# A nanobody against an Ltp-like HTH domain

The surface this nanobody covers is made of short helices and the loops between them, with polar side chains lying among aromatic rings and methionines. It belongs to a putative host cell surface-exposed lipoprotein from Actinomycetota, which contains an Ltp-like HTH region.

Target sequence: MTTATPPQSGSPVPETHRAALTKAAVYLGFHPLSKRGLYNQLTSEQGDHFPADAAAYAVEHVAADWRAEALKAAISYRDTMSMDASAIRAQLVSEYGEMFTPDEADYAIANL

Starting nanobody: EVQLVESGGGLVQAGGSLRLSCVASGIYLGHETIAWYRQPPGNERDWVATIKYEVTKYADSVKGRFTVSRDNAKNTLYLQMNSLEPEDTATYYCWDEVFDIWGQGTLVTVSS

The predicted pose of the binder on its target:
Amino acid sequence: MTTATPPQSGSPVPETHRAALTKAAVYLGFHPLSKRGLYNQLTSEQGDHFPADAAAYAVEHVAADWRAEALKAAISYRDTMSMDASAIRAQLVSEYGEMFTPDEADYAIANL
Amino acid sequence: EVQLVESGGGLVQAGGSLRLSCVASGIYLGHETIAWYRQPPGNERDWVATIKYEVTKYADSVKGRFTVSRDNAKNTLYLQMNSLEPEDTATYYCWDEVFDIWGQGTLVTVSS
Repeated sequence: MTTATPPQSGSPVPETHRAALTKAAVYLGFHPLSKRGLYNQLTSEQGDHFPADAAAYAVEHVAADWRAEALKAAISYRDTMSMDASAIRAQLVSEYGEMFTPDEADYAIANL
Repeated sequence: EVQLVESGGGLVQAGGSLRLSCVASGIYLGHETIAWYRQPPGNERDWVATIKYEVTKYADSVKGRFTVSRDNAKNTLYLQMNSLEPEDTATYYCWDEVFDIWGQGTLVTVSS
């Protein structure tokens, strides 16, 4: 598990990778996102515009509990959108939706 | 830095249609929970609709007449308003739930 703030001195990590990692940690502090959703946020032309390799590094090294992120998203769908568990699970794994893994979605539904 | 800008408001006759836009900058809109609100003259803001990815929810008063959609390539949210009634007269705002950012609003006036 990587830290949200990588070490300053002695790090072999390029500056852009460290910047992307820092930004990833900031987003997960308040925005429930899957690993793939966070990657899209970091690479977005209308958002952070990180190069693909920097965003990939960030989502692989950020301190994250992706199952917990899926649960946060599921609770939002239940409470804000009045969706039932079956519809929520479908949305969590959807390639046109949240893009969580089946394992993360199953965890979320079990703990909803 | 993060901005939402509404446009497309104007004067329309009852029974008519109007399409509002909400353009985002500084954020990737594609996985945001965005809502439309409206403020009738002399009243408080009322919730109209919410969208996250392809999931939508509508206030009972607009259900069947209004449709929210999103174009991620343009980082833009739309509100298609059909069968407009004088009661729909209001300033319409888009709102990003996570960043708690409002647009400046666009005025819709529906005449009888």

Residues are numbered sequentially along each chain, without an antibody numbering scheme, and every mutation is in the binder. All structures and binding outcomes here are computed, and none has been checked by experiment. Each mutant is made from the current lead and compared with it, beginning with the starting nanobody.

## CDR2 and the target's Y77 and M81

Problem: Indicate whether V55I/T56P is predicted to raise, lower or preserve binding.

Solution: It lowers predicted binding sharply. Binder V55 originally rests against target M81, M83 and Q91, while T56 only grazes M81. The mutant yields no reliable bound structure. Proline may distort the backbone, or isoleucine may crowd the site, but their effects cannot be separated.

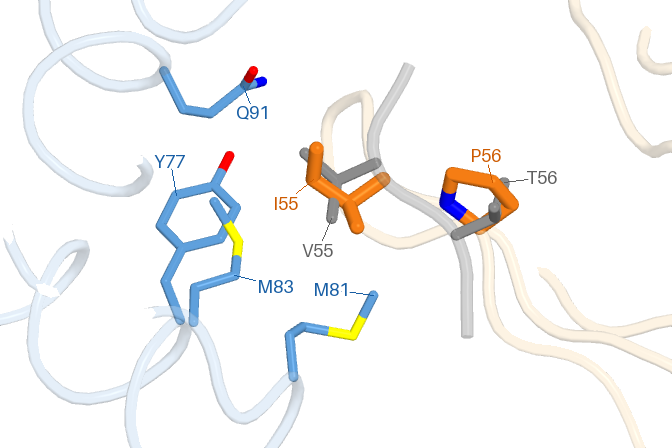
V55I/T56P near target Y77, M81, M83 and Q91, with old side chains gray, new ones orange and target residues blue. Each close-up shows one of several predicted models, with close polar atoms joined by dashes; some don't hold up in repeat predictions, and the text doesn't count them.

Problem: What is K52Y likely to do to binding?

Solution: It likely diminishes it greatly. Binder K52 lies against target Y77 and forms a salt bridge with E98. With tyrosine, the complex cannot be modelled with confidence. A rigid, neutral ring is probably a poor substitute for a flexible, positive chain here.

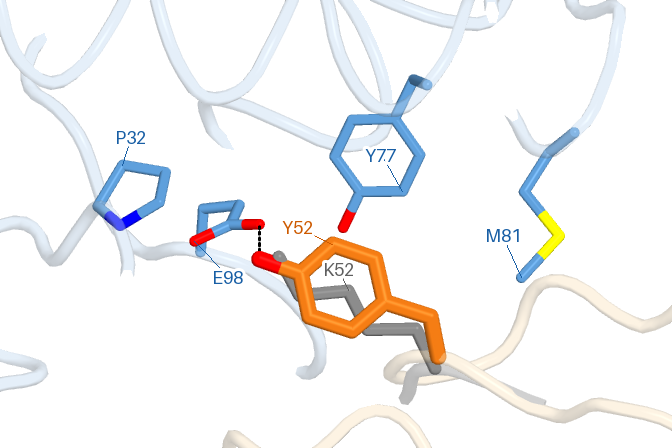
K52Y with target P32, Y77, M81 and E98.

## CDR1 and the target's Q41

Problem: Is E32M predicted to strengthen or weaken binding?

Solution: It is predicted to strengthen it, and this mutant becomes the current lead. Binder E32 touches and hydrogen-bonds to target H31. Methionine gives up the bond but packs against both H31 and Q41.

Its neighbors adjust too. Binder I27 meets target Y27, binder Y28 gains a backbone hydrogen bond to Q41, and the binder's own H31 trades target L33 for N40. An uncharged, flexible side chain may let the whole loop settle more closely.

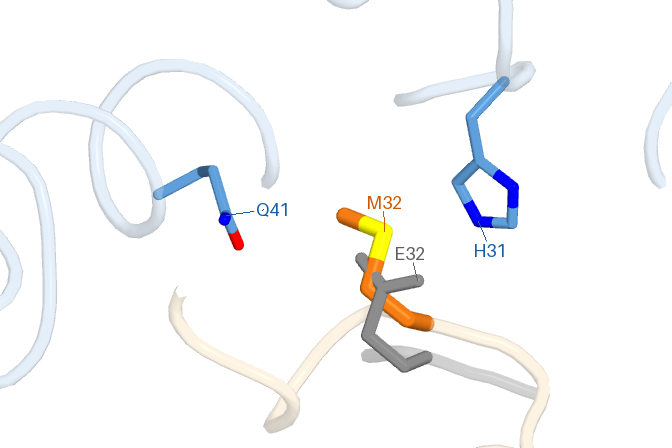
E32M with target H31 and Q41.

Problem: Is it true that Y28L would leave binding unaffected?

Solution: No, predicted binding drops steeply. In the current lead, binder Y28 spreads across target Q41, S44 and Q46. Leucine keeps the backbone bond and touches N40, Q41 and S44, but misses Q46. Binder M32 also loses Q41, while binder H31 shifts to target L33 and G37. The broad ring seems to matter in a way that hydrophobicity alone cannot replace.

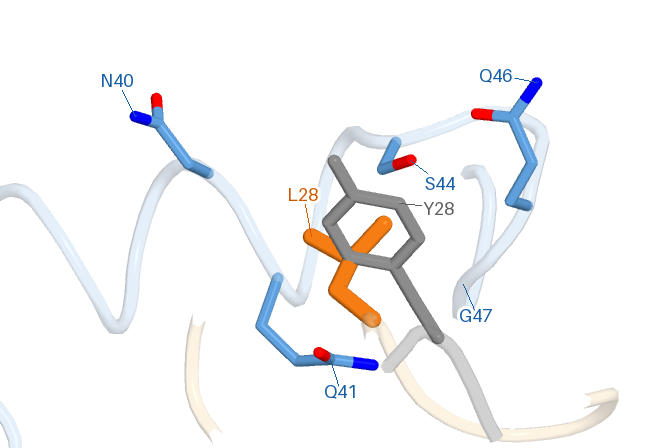
Y28L with target N40, Q41, S44, Q46 and G47.

## CDR2 and the surface around the target's E98

Problem: Should E54D be considered a gain-of-binding mutation?

Solution: No, it is predicted to be neutral, and E54 stays. The binder's glutamate only brushes target Q91, S94, Y96 and G97. The shorter aspartate hydrogen-bonds to Q91, but such a bond may do little more than replace one to water.

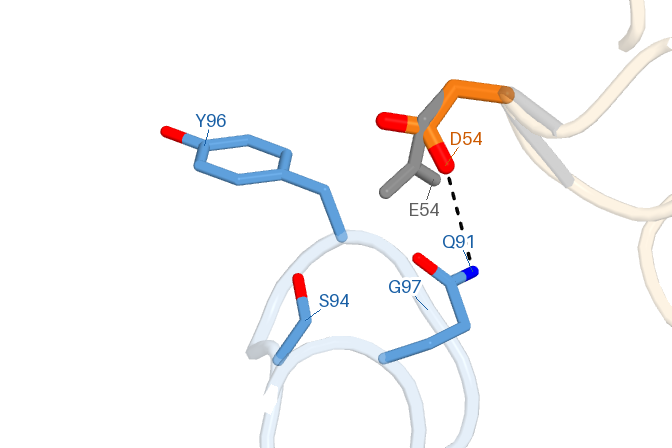
E54D with target Q91, S94, Y96 and G97.

Problem: Is the Y53E mutant predicted to bind more strongly?

Solution: No, it appears comparable, and the current lead is kept. Glutamate lies against target G97 and E98 as tyrosine does, but brings like charges together. Binder K52 loses its salt bridge and M32 loses packing, while binder H31 gains target L33 and binder E54 gains target Y96. These changes may offset one another, though the contacts do not fully explain the tolerance.

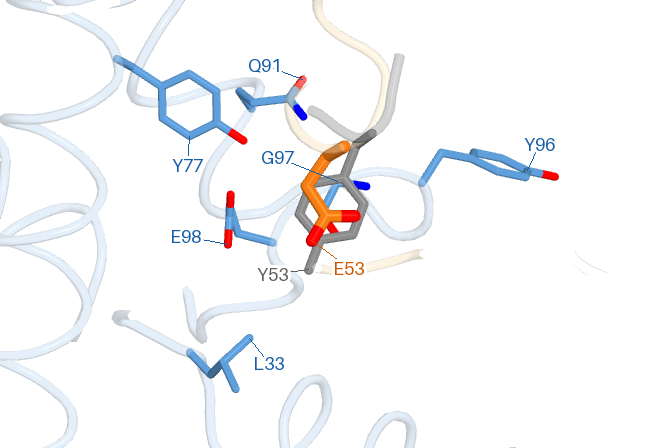
Y53E with target Y96, G97 and E98.

Problem: Indicate whether K52V/Y53L is expected to raise, lower or preserve binding.

Solution: It lowers predicted binding by a wide margin. Binder L53 keeps the contacts with target G97 and E98. V52 touches target Y77 and M81 but cannot form a salt bridge, and binder H31 lets go of target N40 and Q41. Losing the long, positive side chain is a plausible cause, although the leucine may share the responsibility.

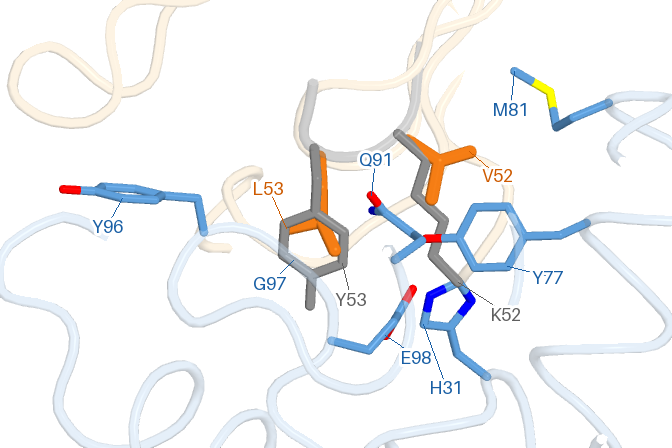
K52V/Y53L with target Y77, M81, G97 and E98.

Problem: What is L29I/K52R likely to do to binding?

Solution: It likely enhances it, and both mutations join E32M in the current lead. Binder position 29 has no stable target contact with either side chain. R52 keeps lysine's contacts with target Y77 and E98, packs against target H31, and adds hydrogen bonds to H31, Y77 and the backbone of P32.

Arginine's flat guanidinium group can donate hydrogen bonds in several directions, which suits this cluster of partners. It is the likelier contributor, but neither mutation is tested alone.

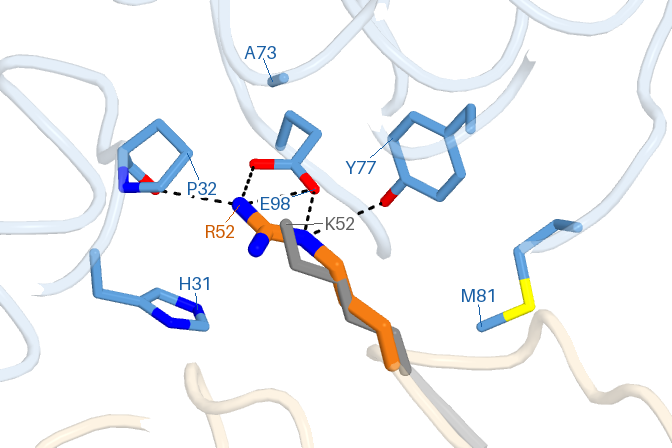
K52R with target H31, P32, Y77 and E98.

Problem: Is R52N predicted to strengthen or weaken binding?

Solution: It is predicted to weaken it. Of the arginine's network, asparagine retains only a hydrogen bond to target Y77. The backbone bond between binder framework residue N72 and target Q46 also disappears. A short, neutral amide apparently lacks the reach and charge to engage target H31, P32 and E98.

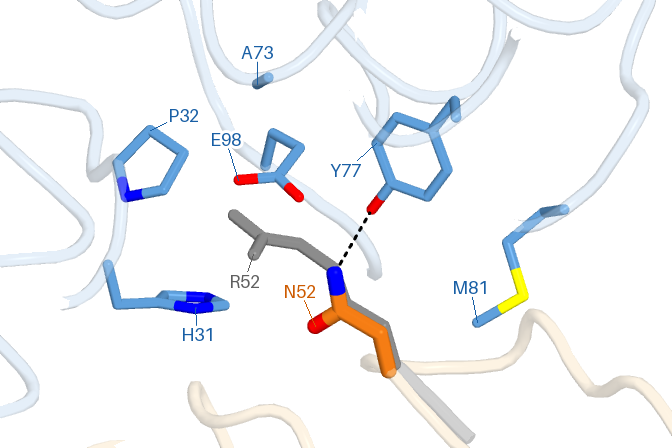
R52N with target H31, P32, Y77 and E98.

## Across the three binding loops

Problem: Is it true that Y28V/E97H would leave binding unaffected?

Solution: No, modelled binding falls a long way. Binder V28 holds target Q41 and S44 but falls short of Q46. In CDR3, E97 only skims target H31, and histidine finds no lasting partner. Binder M32, N72 and F99 lose contacts with target Q41, Q46 and V26, respectively. The resemblance to Y28L points toward the missing ring, though E97H may contribute.

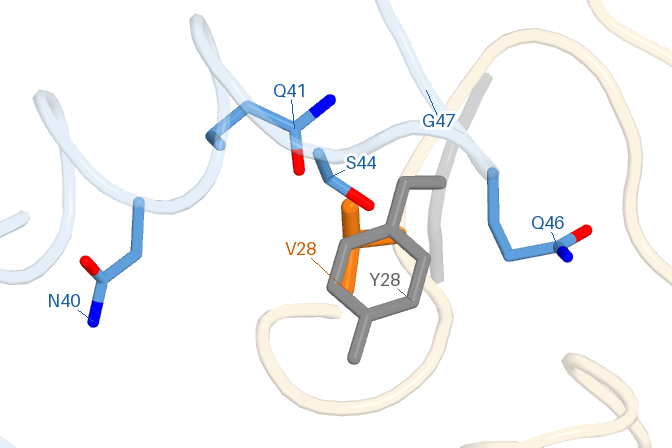
Y28V with target N40, Q41, S44 and Q46.

Problem: Should I51A be considered a gain-of-binding mutation?

Solution: No, the prediction is neutral, so I51 remains. Both isoleucine and alanine make only glancing contact with target M81, and trimming this binder side chain removes little from the interface.

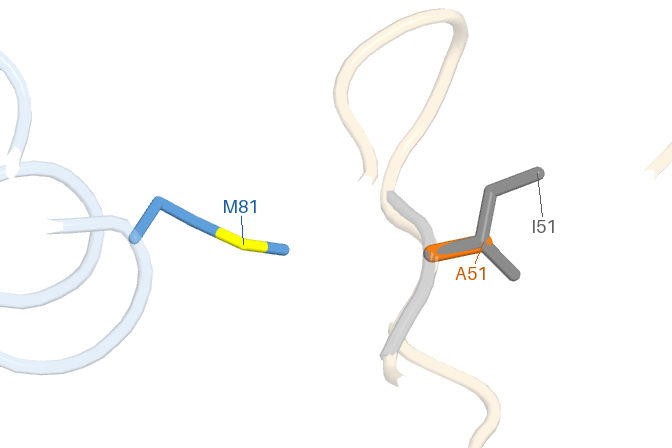
I51A with target M81.

Problem: Is the Y28K mutant predicted to bind more strongly?

Solution: No, it appears to bind far more weakly. Lysine touches only target S44, giving up the packing against Q41 and Q46 and the backbone bond to Q41. Binder N72 and F99 again lose target Q46 and V26. Length without a flat face seems insufficient, and these neutral target residues offer the charge no salt bridge.

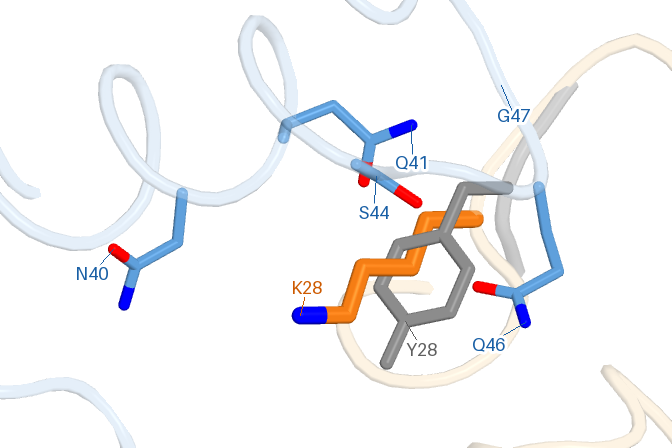
Y28K with target Q41, S44 and Q46.

Problem: Indicate whether E97N is predicted to raise, lower or preserve binding.

Solution: It preserves predicted binding, and the current lead is unchanged. Binder E97 grazes target H31, and asparagine grazes F30 and H31. The negative charge seems dispensable at this edge of the interface.

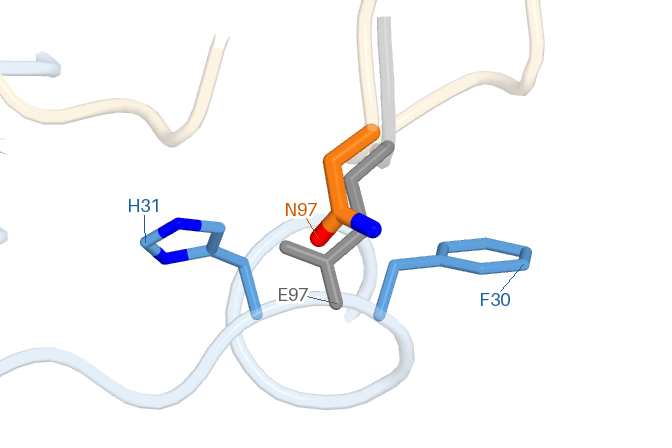
E97N with target F30 and H31.

Problem: What is Y53V likely to do to binding?

Solution: Likely very little, and Y53 is retained. Valine keeps target G97 but loses E98, while binder R52 swaps its hydrogen bond to target H31 for one to S76. As with Y53E, the ring appears optional. Binder N72 loses its bond to target Q46 here too, so that loss alone is a weak explanation for declines in other mutants.

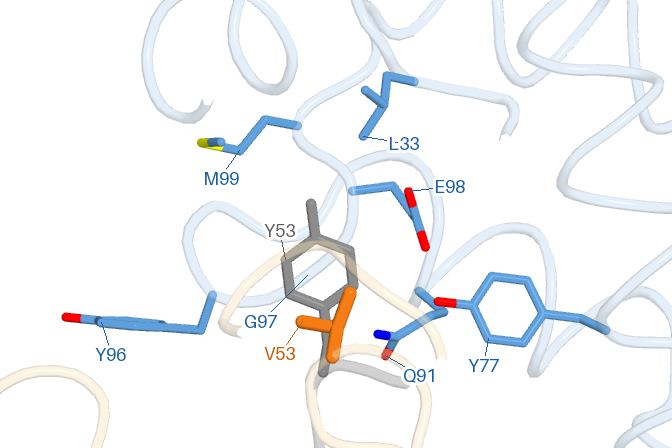
Y53V with target Y96, G97 and E98.

Problem: Is Y28W predicted to strengthen or weaken binding?

Solution: It is predicted to weaken it, though less severely than leucine or lysine does. Tryptophan keeps tyrosine's contacts with target Q41, S44 and Q46 and adds a hydrogen bond to Q46. Elsewhere, binder K57 gains a bond to the backbone of target T80, but R52 and N72 lose their bonds to target Y77 and Q46. The larger ring may cover this patch at the cost of nudging the rest of the binder.

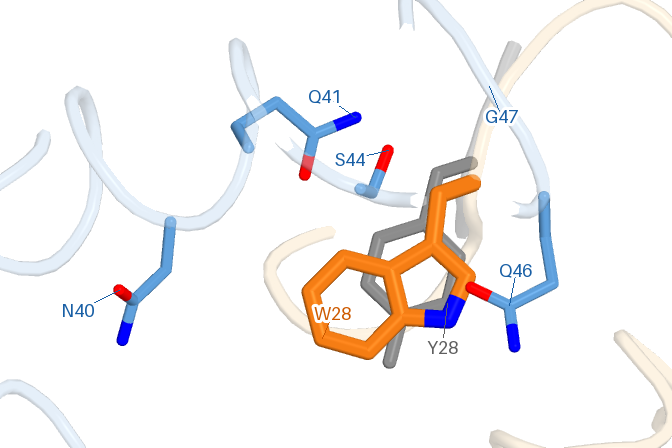
Y28W with target Q41, S44 and Q46.

## The CDR2 strands and turn

Problem: Is it true that T50N/Y53F would leave binding unaffected?

Solution: No, binding is predicted to drop. Binder N50 still meets target M81, and F53 still meets G97 and E98. The only contact lost is between binder H31 and target Q41, which hardly explains the result. The tolerance seen at position 53 casts suspicion on T50N, without proving it responsible.

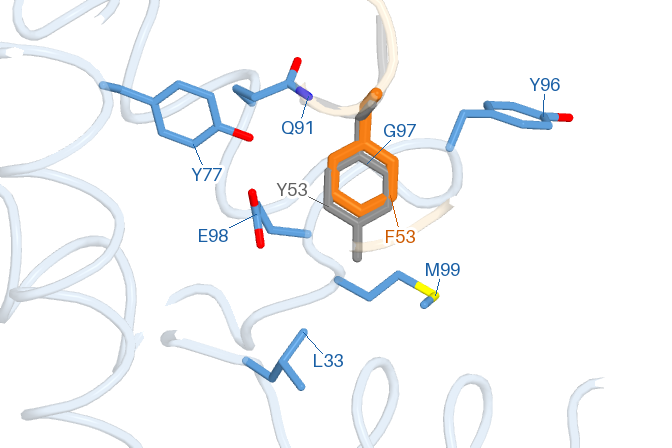
Y53F with target Y96, G97 and E98.

Problem: Should R52T be considered a gain-of-binding mutation?

Solution: No, it loses binding in the prediction. Threonine touches target Y77 but makes none of arginine's hydrogen bonds and no salt bridge to E98. A new bond from binder H31 to target Q41 does not make up the difference. As with asparagine, the side chain is probably too short to link these partners.

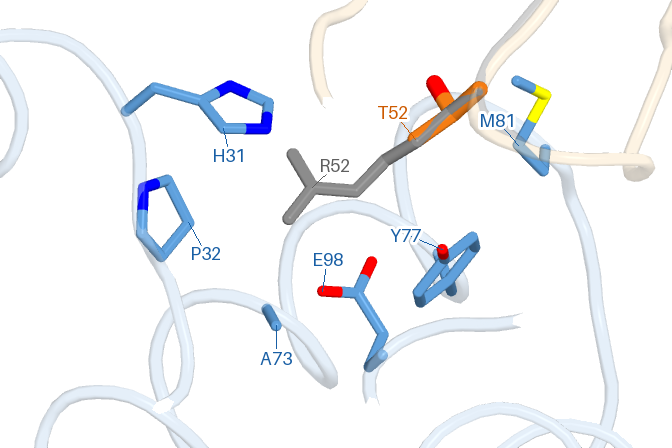
R52T with target H31, P32, Y77 and E98.

Problem: Is the V55Y mutant predicted to bind more strongly?

Solution: No, it appears to bind more weakly. In the current lead, binder V55 nestles among target Y77, M81, M83 and Q91. Tyrosine keeps the last three but loses Y77, and a new bond from binder Y53 to the backbone of target G97 does not compensate. This largely hydrophobic spot seems better suited to a compact side chain.

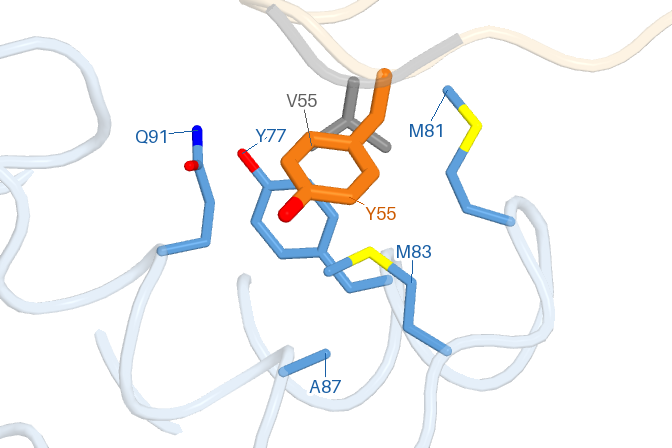
V55Y with target Y77, M81, M83 and Q91.

Problem: Indicate whether I51Y is expected to raise, lower or preserve binding.

Solution: It lowers predicted binding drastically. Tyrosine, like isoleucine, scarcely reaches target M81. Binder Y53 gains a backbone bond to target Q91, while R52 loses its bond to Y77, changes that seem small for so large a fall. Since alanine is tolerated, the extra bulk may be disturbing the shape of CDR2.

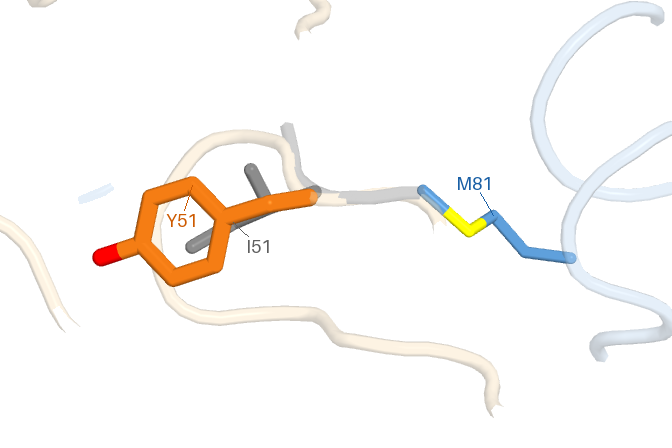
I51Y with target M81.

## What this target wants from a binder

The best design carries L29I/E32M/K52R. Its interface is modelled with confidence, and its predicted binding is far better than that of the starting nanobody.

Final nanobody: EVQLVESGGGLVQAGGSLRLSCVASGIYIGHMTIAWYRQPPGNERDWVATIRYEVTKYADSVKGRFTVSRDNAKNTLYLQMNSLEPEDTATYYCWDEVFDIWGQGTLVTVSS

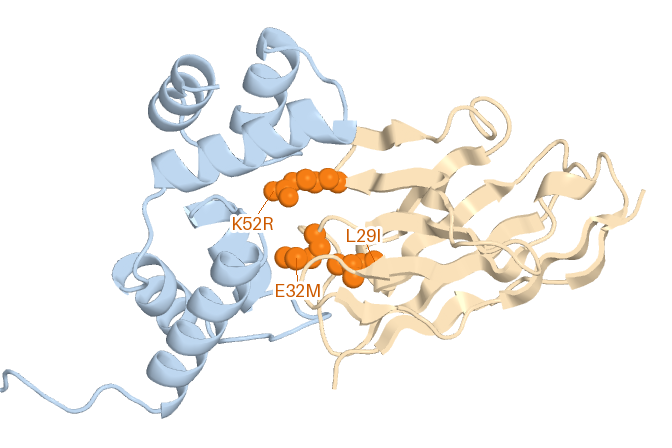
The whole final complex, with the target pale blue, the binder pale orange and the side chains that differ from the start as orange spheres.

In CDR1, the predictions favor tyrosine at binder position 28, lying flat across target Q41, S44 and Q46. At position 32 they favor methionine over glutamate, and in the final model it packs against target Y27, H31, L33 and Q41.

In CDR2, they favor a long, positive side chain at position 52, with arginine tying together target H31, P32, Y77 and E98. A compact valine suits position 55, beside the target's methionines. Binder positions 53, 54 and 97 accept the single substitutions tried, with no predicted gain.

The changes to avoid, by these predictions, are nonaromatic or oversized residues at binder position 28, neutral residues at 52, and bulky rings at 51 or 55. The pairs V55I/T56P and T50N/Y53F are also disfavored. An added hydrogen bond is not reason enough to keep a mutation, because the modelled interface depends on both loops fitting at once.